# Side-chain substitutions in a minibinder for a mycobacterial DUF4189 protein

The target is a DUF4189 domain-containing protein from Mycobacterium arosiense.

Target sequence: MLAGLGALIVAVPGLASAQPRYVGVVIGYGAAGLPQATSSVGASAQEASQGALLKCHERLATCALAATSTQCIGVAIGFGTKWMDAEGPDRRSAEANARARLAEMASDMSSDIPELPPVISSSCASD

Starting binder sequence: SEAEKKIAELQKQILATLDKIIALNAELNAENEKILKEAAEALAKVSPGDKKARRKIKKKAMKRLDKAFEKYFKEANKLMAKIRKLFKQIEALQ

Computed backbone of the complex, before any changes:
């Protein structure tokens, strides 16, 4: 299957992880209107951002870059179509940080918007 | 070859167009940061127990975030349509 990008960024097998790695995370909306996270790793923040945007647009519409990091990015999706992202040194920290940011935004709002359990995910530069 | 040179030019245009989307996204992120900062400042001026006032401030912020997102998506989708056309041109040369 052609990836849809004529100049694919191909990770070189066997290279040590001495070169910097960035993860980019993009939020897109599917047919049901629910947000979904897509990610890509690259040698720079720009490369990771470009890859994540292309991946998102292959399957989703209305894609927006949420963040880039040399570590991990957590994404918390909840209360309607809202989401928050956060960086952390590992998956657990990034996810906990994103959950906390979403909870702070959602506090005092529970009577206005039906409460659903948040969907939590994370993506790391090491991925 | 002549086809290889054309493909390279189309790839360059794709990357340049992606950079425009990244720049629009940076504008969106700056606007979102401003909205959240203003909301935080407004929340600091009301009692933590005043749930009605706090809810009103948060709802206003959420509406502003939605509007900023809509503006970004209109522009970004136009640029993505251009990228899809460029990929089709590359496909035709292979």
């Amino acid at each position: 299957m052609l990836a849809g990008l004529g100049a694919l960024i191909v990770a070189v097998p066997g290279l040590a992880s001495a070169q910097p790695r960035y993860v980019g995370v993009v939020i897109g909306y599917g047919a049901a209107g629910l947000p979904q996270a897509t990610s890509s790793v690259g040698a720079s923040a720009q490369e990771a951002s470009q890859g994540a945007l292309l991946k998102c647009h292959e399957r989703l519409a209305t894609c927006a870059l949420a963040a880039t990091s040399t570590q991990c990015i957590g994404v918390a999706i909840g209360f309607g179509t809202k989401w928050m992202d956060a960086e952390g040194p590992d998956r657990r920290s990034a996810e906990a940080n994103a959950r906390a940011r979403l909870a702070e935004m959602a506090s005092d709002m529970s009577s206005d918007i039906p409460e659903l359990p948040p969907v939590i995910s994370s993506s790391c530069a090491s991925d | 070859s002549e086809a290889e040179k054309k493909i390279a030019e189309l790839q360059k245009q794709i990357l340049a167009t992606l950079d425009k989307i990244i720049a629009l996204n940076a504008e969106l992120n700056a606007e979102n940061e401003k909205i959240l900062k203003e909301a935080a400042e407004a929340l600091a001026k009301v009692s933590p127990g005043d749930k009605k006032a706090r809810r009103k401030i948060k709802k206003k912020a959420m509406k502003r975030l939605d509007k900023a997102f809509e503006k970004y998506f209109k522009e970004a989708n136009k640029l993505m349509a251009k990228i899809r056309k460029l990929f089709k041109q590359i496909e035709a040369l292979q």

All structures and binding effects here are computed predictions that only experiments could confirm.

## 1. Gln11Lys

As far as binding the target goes, Gln11Lys is predicted to be highly beneficial. Neither side chain makes a steady target contact from this spot on the binder's first helix. Further along, binder Ile22 gains packing against target Gln50 and Leu53, while binder Ile21 loses target Leu53 and binder Phe73 loses target Tyr29. These shifts do not readily explain so large a gain. Lys11 is carried forward.

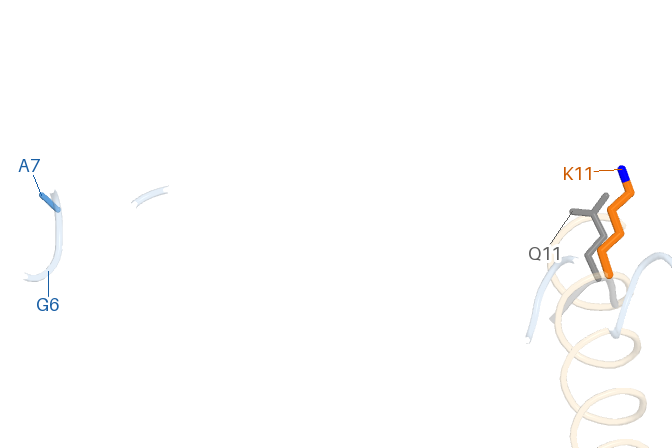
Gln11Lys near target Gly6 and Ala7, with the old side chain gray, the new one orange and target residues blue. In every panel, a dashed line is a polar contact in that particular model; the text goes by what most predictions agree on, which may be fewer bonds.

## 2. Arg84Gln

The Arg84Gln variant will presumably bind far more weakly than the best design so far. Arg84, on the binder's second helix, only grazes target His57, yet with glutamine the complex cannot be placed reliably. Arginine's reach or charge may matter, but that light contact hardly accounts for the loss. Arg84 stays.

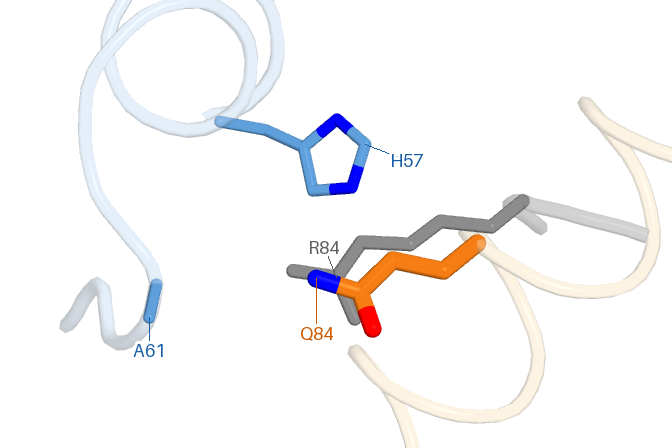
Arg84Gln with target His57 and Ala61.

## 3. Phe73Tyr

Think of Phe73Tyr as a large predicted downgrade to binding. Phe73, on the binder's second helix, rests against Thr62 and Ala64 of a target strand. With tyrosine, no dependable binding arrangement emerges. The added hydroxyl may be hard to accommodate in this particular design, though there are no new contacts to show why. The substitution is dropped.

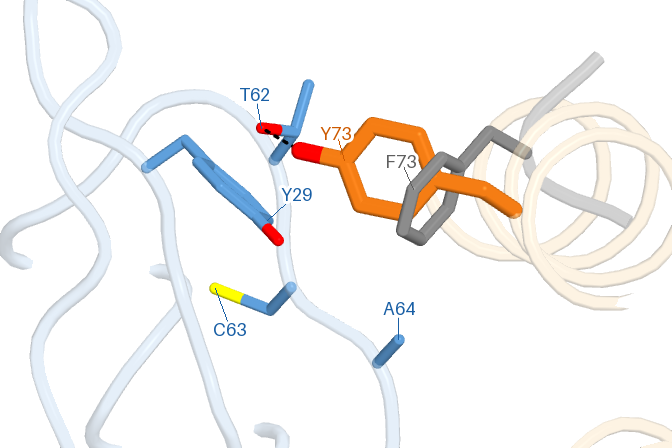
Phe73Tyr with target Tyr29, Thr62, Cys63 and Ala64.

## 4. Leu15Lys

For binding, Leu15Lys is computed to be strongly detrimental. Both side chains just brush target Gln50 from the first helix, and binder Arg55 even gains a hydrogen bond to the backbone of target Asp108. The contacts leave the decline unexplained, and Leu15 is retained.

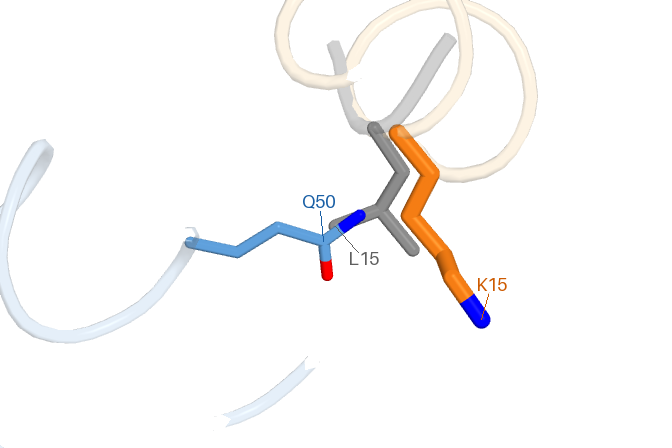
Leu15Lys with target Gln50.

## 5. Leu18Trp

The Leu18Trp variant is expected to bind much more weakly than the best design so far. Binder Leu18 lies against Gln50 and Leu54 on a target helix, whereas the tryptophan version has no well-defined placement. The bulky indole ring probably needs more room than these facing helices allow. Leu18 stays.

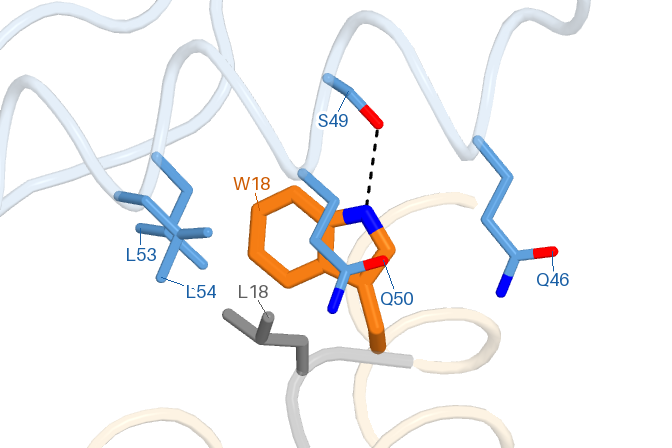
Leu18Trp with target Gln46, Ser49, Gln50, Leu53 and Leu54.

## 6. Met80Phe

Think of Met80Phe as a predicted upgrade to binding. Methionine on the binder's second helix packs against target His57, and phenylalanine keeps that contact while also reaching target Cys63. Binder Leu18 and Ile21 now meet target Leu53, and binder Phe73 regains target Tyr29. A broad, rigid ring seems to fill the space between the target's helix and strand better than a flexible chain. Phe80 joins Lys11 in the best design so far.

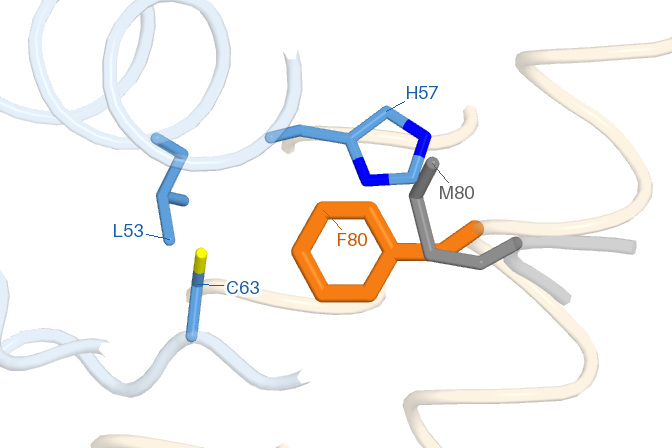
Met80Phe with target Leu53, His57 and Cys63.

## 7. Leu18Ala

As far as binding goes, Leu18Ala is predicted to be very detrimental. Binder Leu18 now covers target Gln50, Leu53 and Leu54, but alanine's methyl group only skims Gln50. Binder Phe87 also loses target Leu54, and binder Phe73 loses target Tyr29. Together with the tryptophan result, this suggests that the site needs a medium-sized hydrophobic side chain. Leucine is kept.

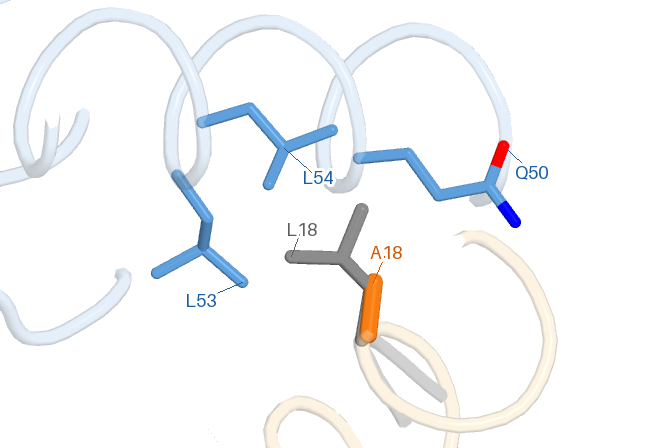
Leu18Ala with target Gln50, Leu53 and Leu54.

## 8. Leu18Tyr, Asp19Leu and Glu91Tyr

The variant combining Leu18Tyr, Asp19Leu and Glu91Tyr will presumably bind far more weakly than the best design so far. Its position on the target is uncertain. It replaces binder Leu18 with a larger ring and removes the carboxylate through which binder Asp19 hydrogen bonds to target Gln46 and Gln50. Binder Glu91 has no lasting target contact to lose. The first two substitutions are plausible causes, but their effects cannot be separated. None is adopted.

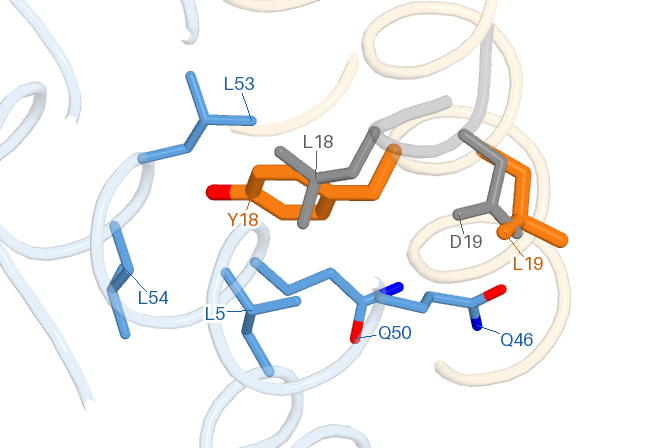
Leu18Tyr and Asp19Leu with target Leu5, Gln46, Gln50, Leu53 and Leu54.

## 9. Asp19Asn

Think of Asp19Asn as a neutral substitution for predicted binding. Asparagine is about the size of aspartate and preserves the hydrogen bonds to target Gln46 and Gln50. Those partners are uncharged, so binder position 19 apparently needs suitable polar geometry more than a negative charge. Asp19 remains for now.

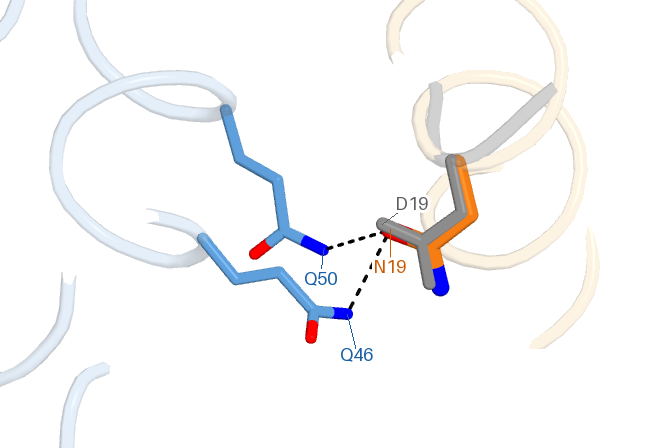
Asp19Asn with target Gln46 and Gln50.

## 10. Phe73Tyr

In the design that now carries Phe80, Phe73Tyr is computed to be neutral for binding. Binder Phe73 contacts target Tyr29, Thr62 and Ala64, while tyrosine keeps only Thr62. Binder Phe69 meanwhile trades target Trp83 for Thr62. This substitution was costly in candidate 3, and Met80Phe is the only difference, so the ring at position 80 may steady the interface enough to tolerate it. With nothing gained, Phe73 stays.

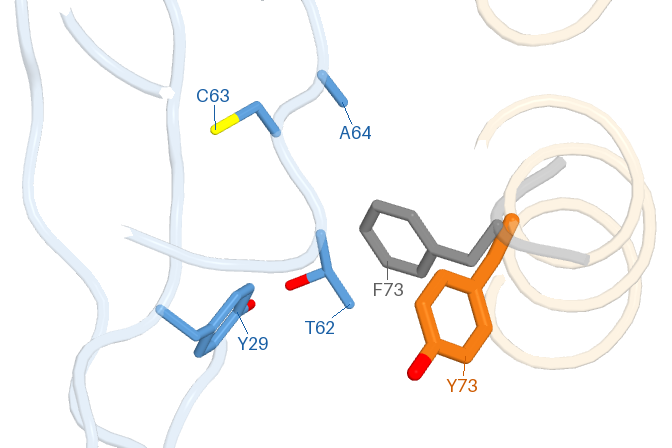
Phe73Tyr with target Tyr29, Thr62, Cys63 and Ala64.

## 11. Ser47Asp

The Ser47Asp variant should bind on par with the best design so far, according to the prediction. Position 47 is in the loop between the binder's helices, where neither residue engages the target steadily. Binder Met62 picks up target Met105 and binder Phe73 picks up target Cys63, without an evident benefit. Ser47 is retained.

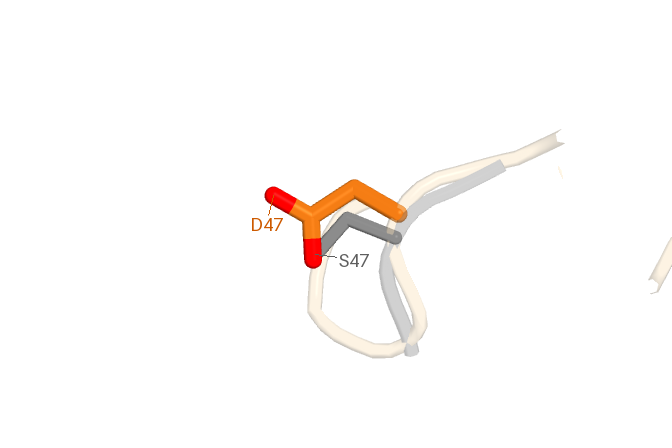
Ser47Asp, with no target residue close enough to be drawn.

## 12. Asp19Glu

Think of Asp19Glu as a predicted downgrade to binding. Glutamate keeps the hydrogen bonds to target Gln46 and Gln50 and adds packing against Gln46, while binder Met62 gains target Met105. However, binder Ile21 loses target Leu53 and binder Arg84 loses target His57. The extra methylene may preserve the local bonds at the expense of the fit elsewhere. The substitution is set aside.

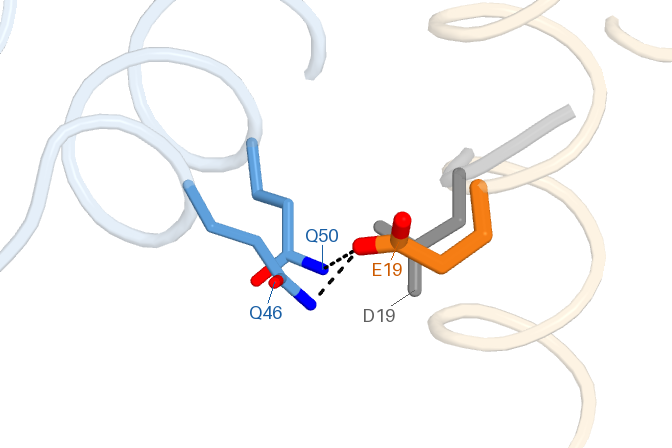
Asp19Glu with target Gln46 and Gln50.

## 13. Lys11Arg, Ile21Phe and Arg84Phe

For binding, the combination of Lys11Arg, Ile21Phe and Arg84Phe is predicted to be severely detrimental. Binder Lys11 has no regular target partner, but binder Ile21 sits against target Leu53 and binder Arg84 against target His57. The variant yields no trustworthy arrangement. A ring at position 21 could crowd the interface, and replacing Arg84 was already costly in candidate 2, but no single cause is isolated. All three are discarded.

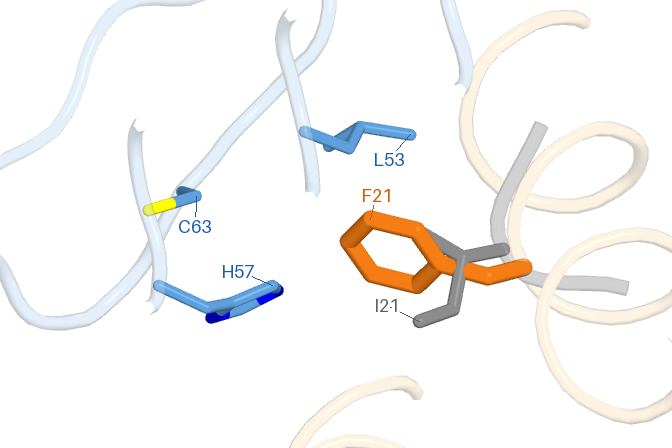
Ile21Phe with target Leu53, His57 and Cys63.

## 14. Arg55Asn

The Arg55Asn variant will presumably bind much more weakly than the best design so far. From the second helix, binder Arg55 reaches a target loop, hydrogen bonding to the Asp108 backbone and lying against Met109. Asparagine makes only glancing contact with Met109, and a new salt bridge between binder Glu33 and target Arg101 does not compensate. This acidic region likely suits a long, positively charged side chain. Arg55 stays.

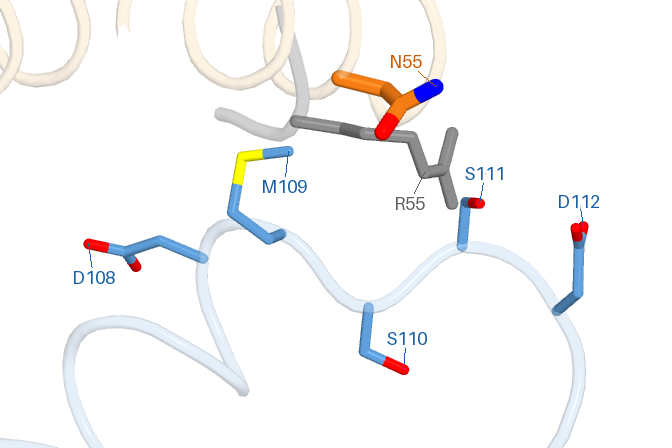
Arg55Asn with target Asp108, Met109, Ser110, Ser111 and Asp112.

## 15. Asp19Asn, Asn25Ser and Leu65Met

Think of Asp19Asn, Asn25Ser and Leu65Met together as a predicted upgrade to binding. Binder Asn19 keeps the hydrogen bonds to target Gln46 and Gln50 and also packs against Gln46. Binder Ser25 retains asparagine's packing and backbone hydrogen bond with target Leu65, but gives up target Ala64, as does binder Phe73. On the binder's second helix, Met65 lightly touches target Met105, where leucine had no steady contact.

Binder Ile22 now reaches target Leu65, and binder Asn29 hydrogen bonds to the backbone of target Leu65 and Ala66. The smaller serine may let the helix settle against this strand. Asp19Asn was neutral alone, which points toward the other substitutions or their combination, without singling one out. All three are carried forward.

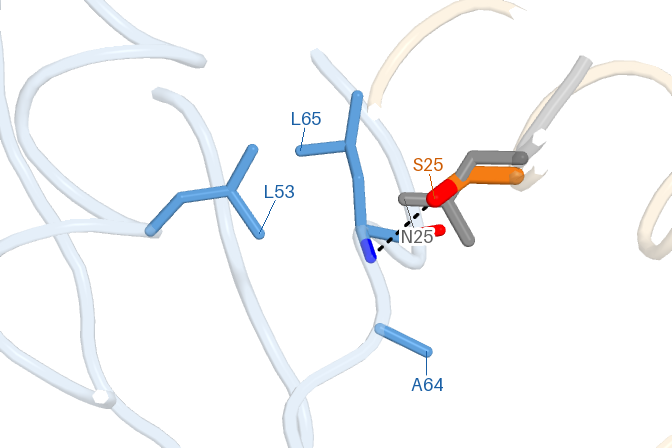
Asn25Ser with target Leu53, Ala64 and Leu65.

## 16. Leu18Glu, Lys58Leu and Asp66Thr

As far as binding goes, combining Leu18Glu, Lys58Leu and Asp66Thr is computed to be highly detrimental. No convincing placement remains. Glutamate puts a charge where binder Leu18 meets target Leu53 and Leu54. Leucine cannot reproduce binder Lys58's salt bridge to target Asp108 or its hydrogen bonds to target Glu104 and Ser107. Threonine lacks the charge that pairs binder Asp66 with target Lys82. Any of these could contribute, and none is kept.

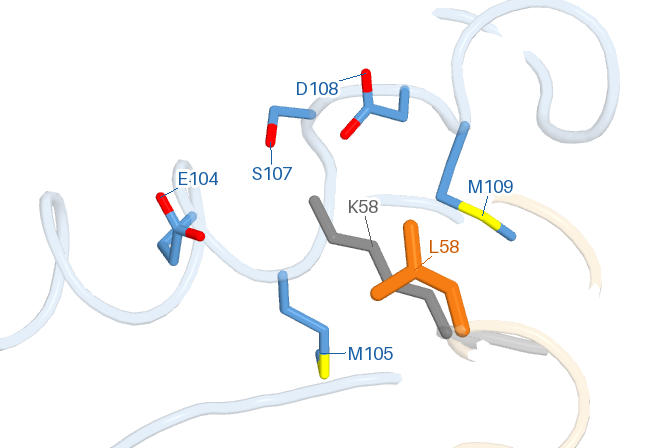
Lys58Leu, with the variant laid onto the earlier design's pose, beside target Glu104, Met105, Ser107, Asp108 and Met109.

## 17. Leu15Met, Asn19Arg and Lys58Leu

The variant with Leu15Met, Asn19Arg and Lys58Leu is expected to bind far more weakly than the best design so far. Binder position 15 goes from brushing target Gln50 to hydrogen bonding with it through the backbone. Binder Arg19 still packs against target Gln46 but loses the hydrogen bonds to Gln46 and Gln50. Binder Leu58 rests on target Asp108 and Met109 without lysine's polar bonds, and binder Arg55 loses its salt bridge to target Asp112. Packing seems a poor replacement for these polar interactions, although the blame cannot be apportioned. The substitutions are dropped.

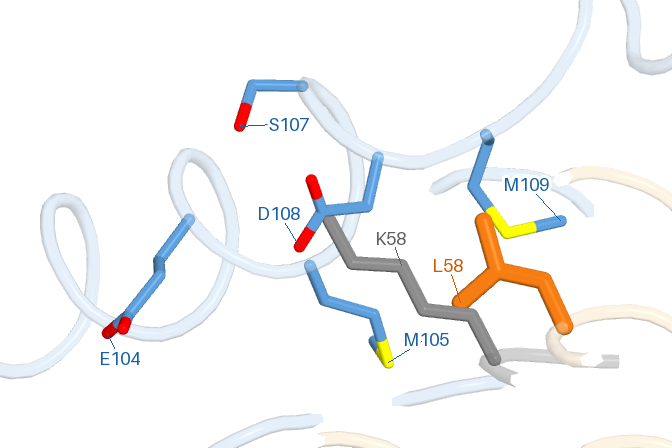
Lys58Leu with target Glu104, Met105, Ser107, Asp108 and Met109.

## The resulting design and what the target favors

The best design overall is candidate 15, carrying Gln11Lys, Asp19Asn, Asn25Ser, Leu65Met and Met80Phe. Its interface is modelled with confidence, and it is predicted to bind far better than the starting design.

Final binder sequence: SEAEKKIAELKKQILATLNKIIALSAELNAENEKILKEAAEALAKVSPGDKKARRKIKKKAMKRMDKAFEKYFKEANKLFAKIRKLFKQIEALQ

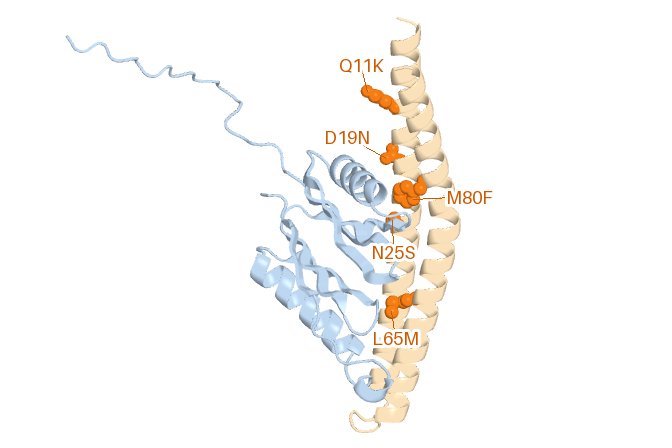
The whole final complex, with the target pale blue, the binder pale orange and side chains that differ from the start shown as orange spheres.

The predictions favor well-fitted hydrophobic side chains against the target helix bearing Leu53, Leu54 and His57. Binder position 18 prefers leucine to either alanine or tryptophan, with Ile21, Ile22 and Phe87 packing alongside it. Phenylalanine at binder position 80 spans target His57 and Cys63.

Beside this patch, the predictions favor short polar residues. Aspartate or asparagine at binder position 19 suits target Gln46 and Gln50. Binder Ser25 and Asn29, along with Tyr72, hydrogen bond to the backbone of the target strand running from Cys63 to Ala66.

Around target Asp108 and Asp112, the modelled interface favors long, positive side chains. Binder Arg54, Arg55, Lys58 and Lys59 supply salt bridges, and the last three also pack against target Met109. Binder Glu33 and Asp66 complement target Arg101 and Lys82, though neither was tested alone.

The predictions argue against resizing binder Leu18, lengthening position 19 or trading away the basic residues that face the acidic loop. They also favor keeping binder Lys11, Leu15 and Arg84, whose effects exceed what their contacts suggest, and Phe73, where tyrosine is at best neutral.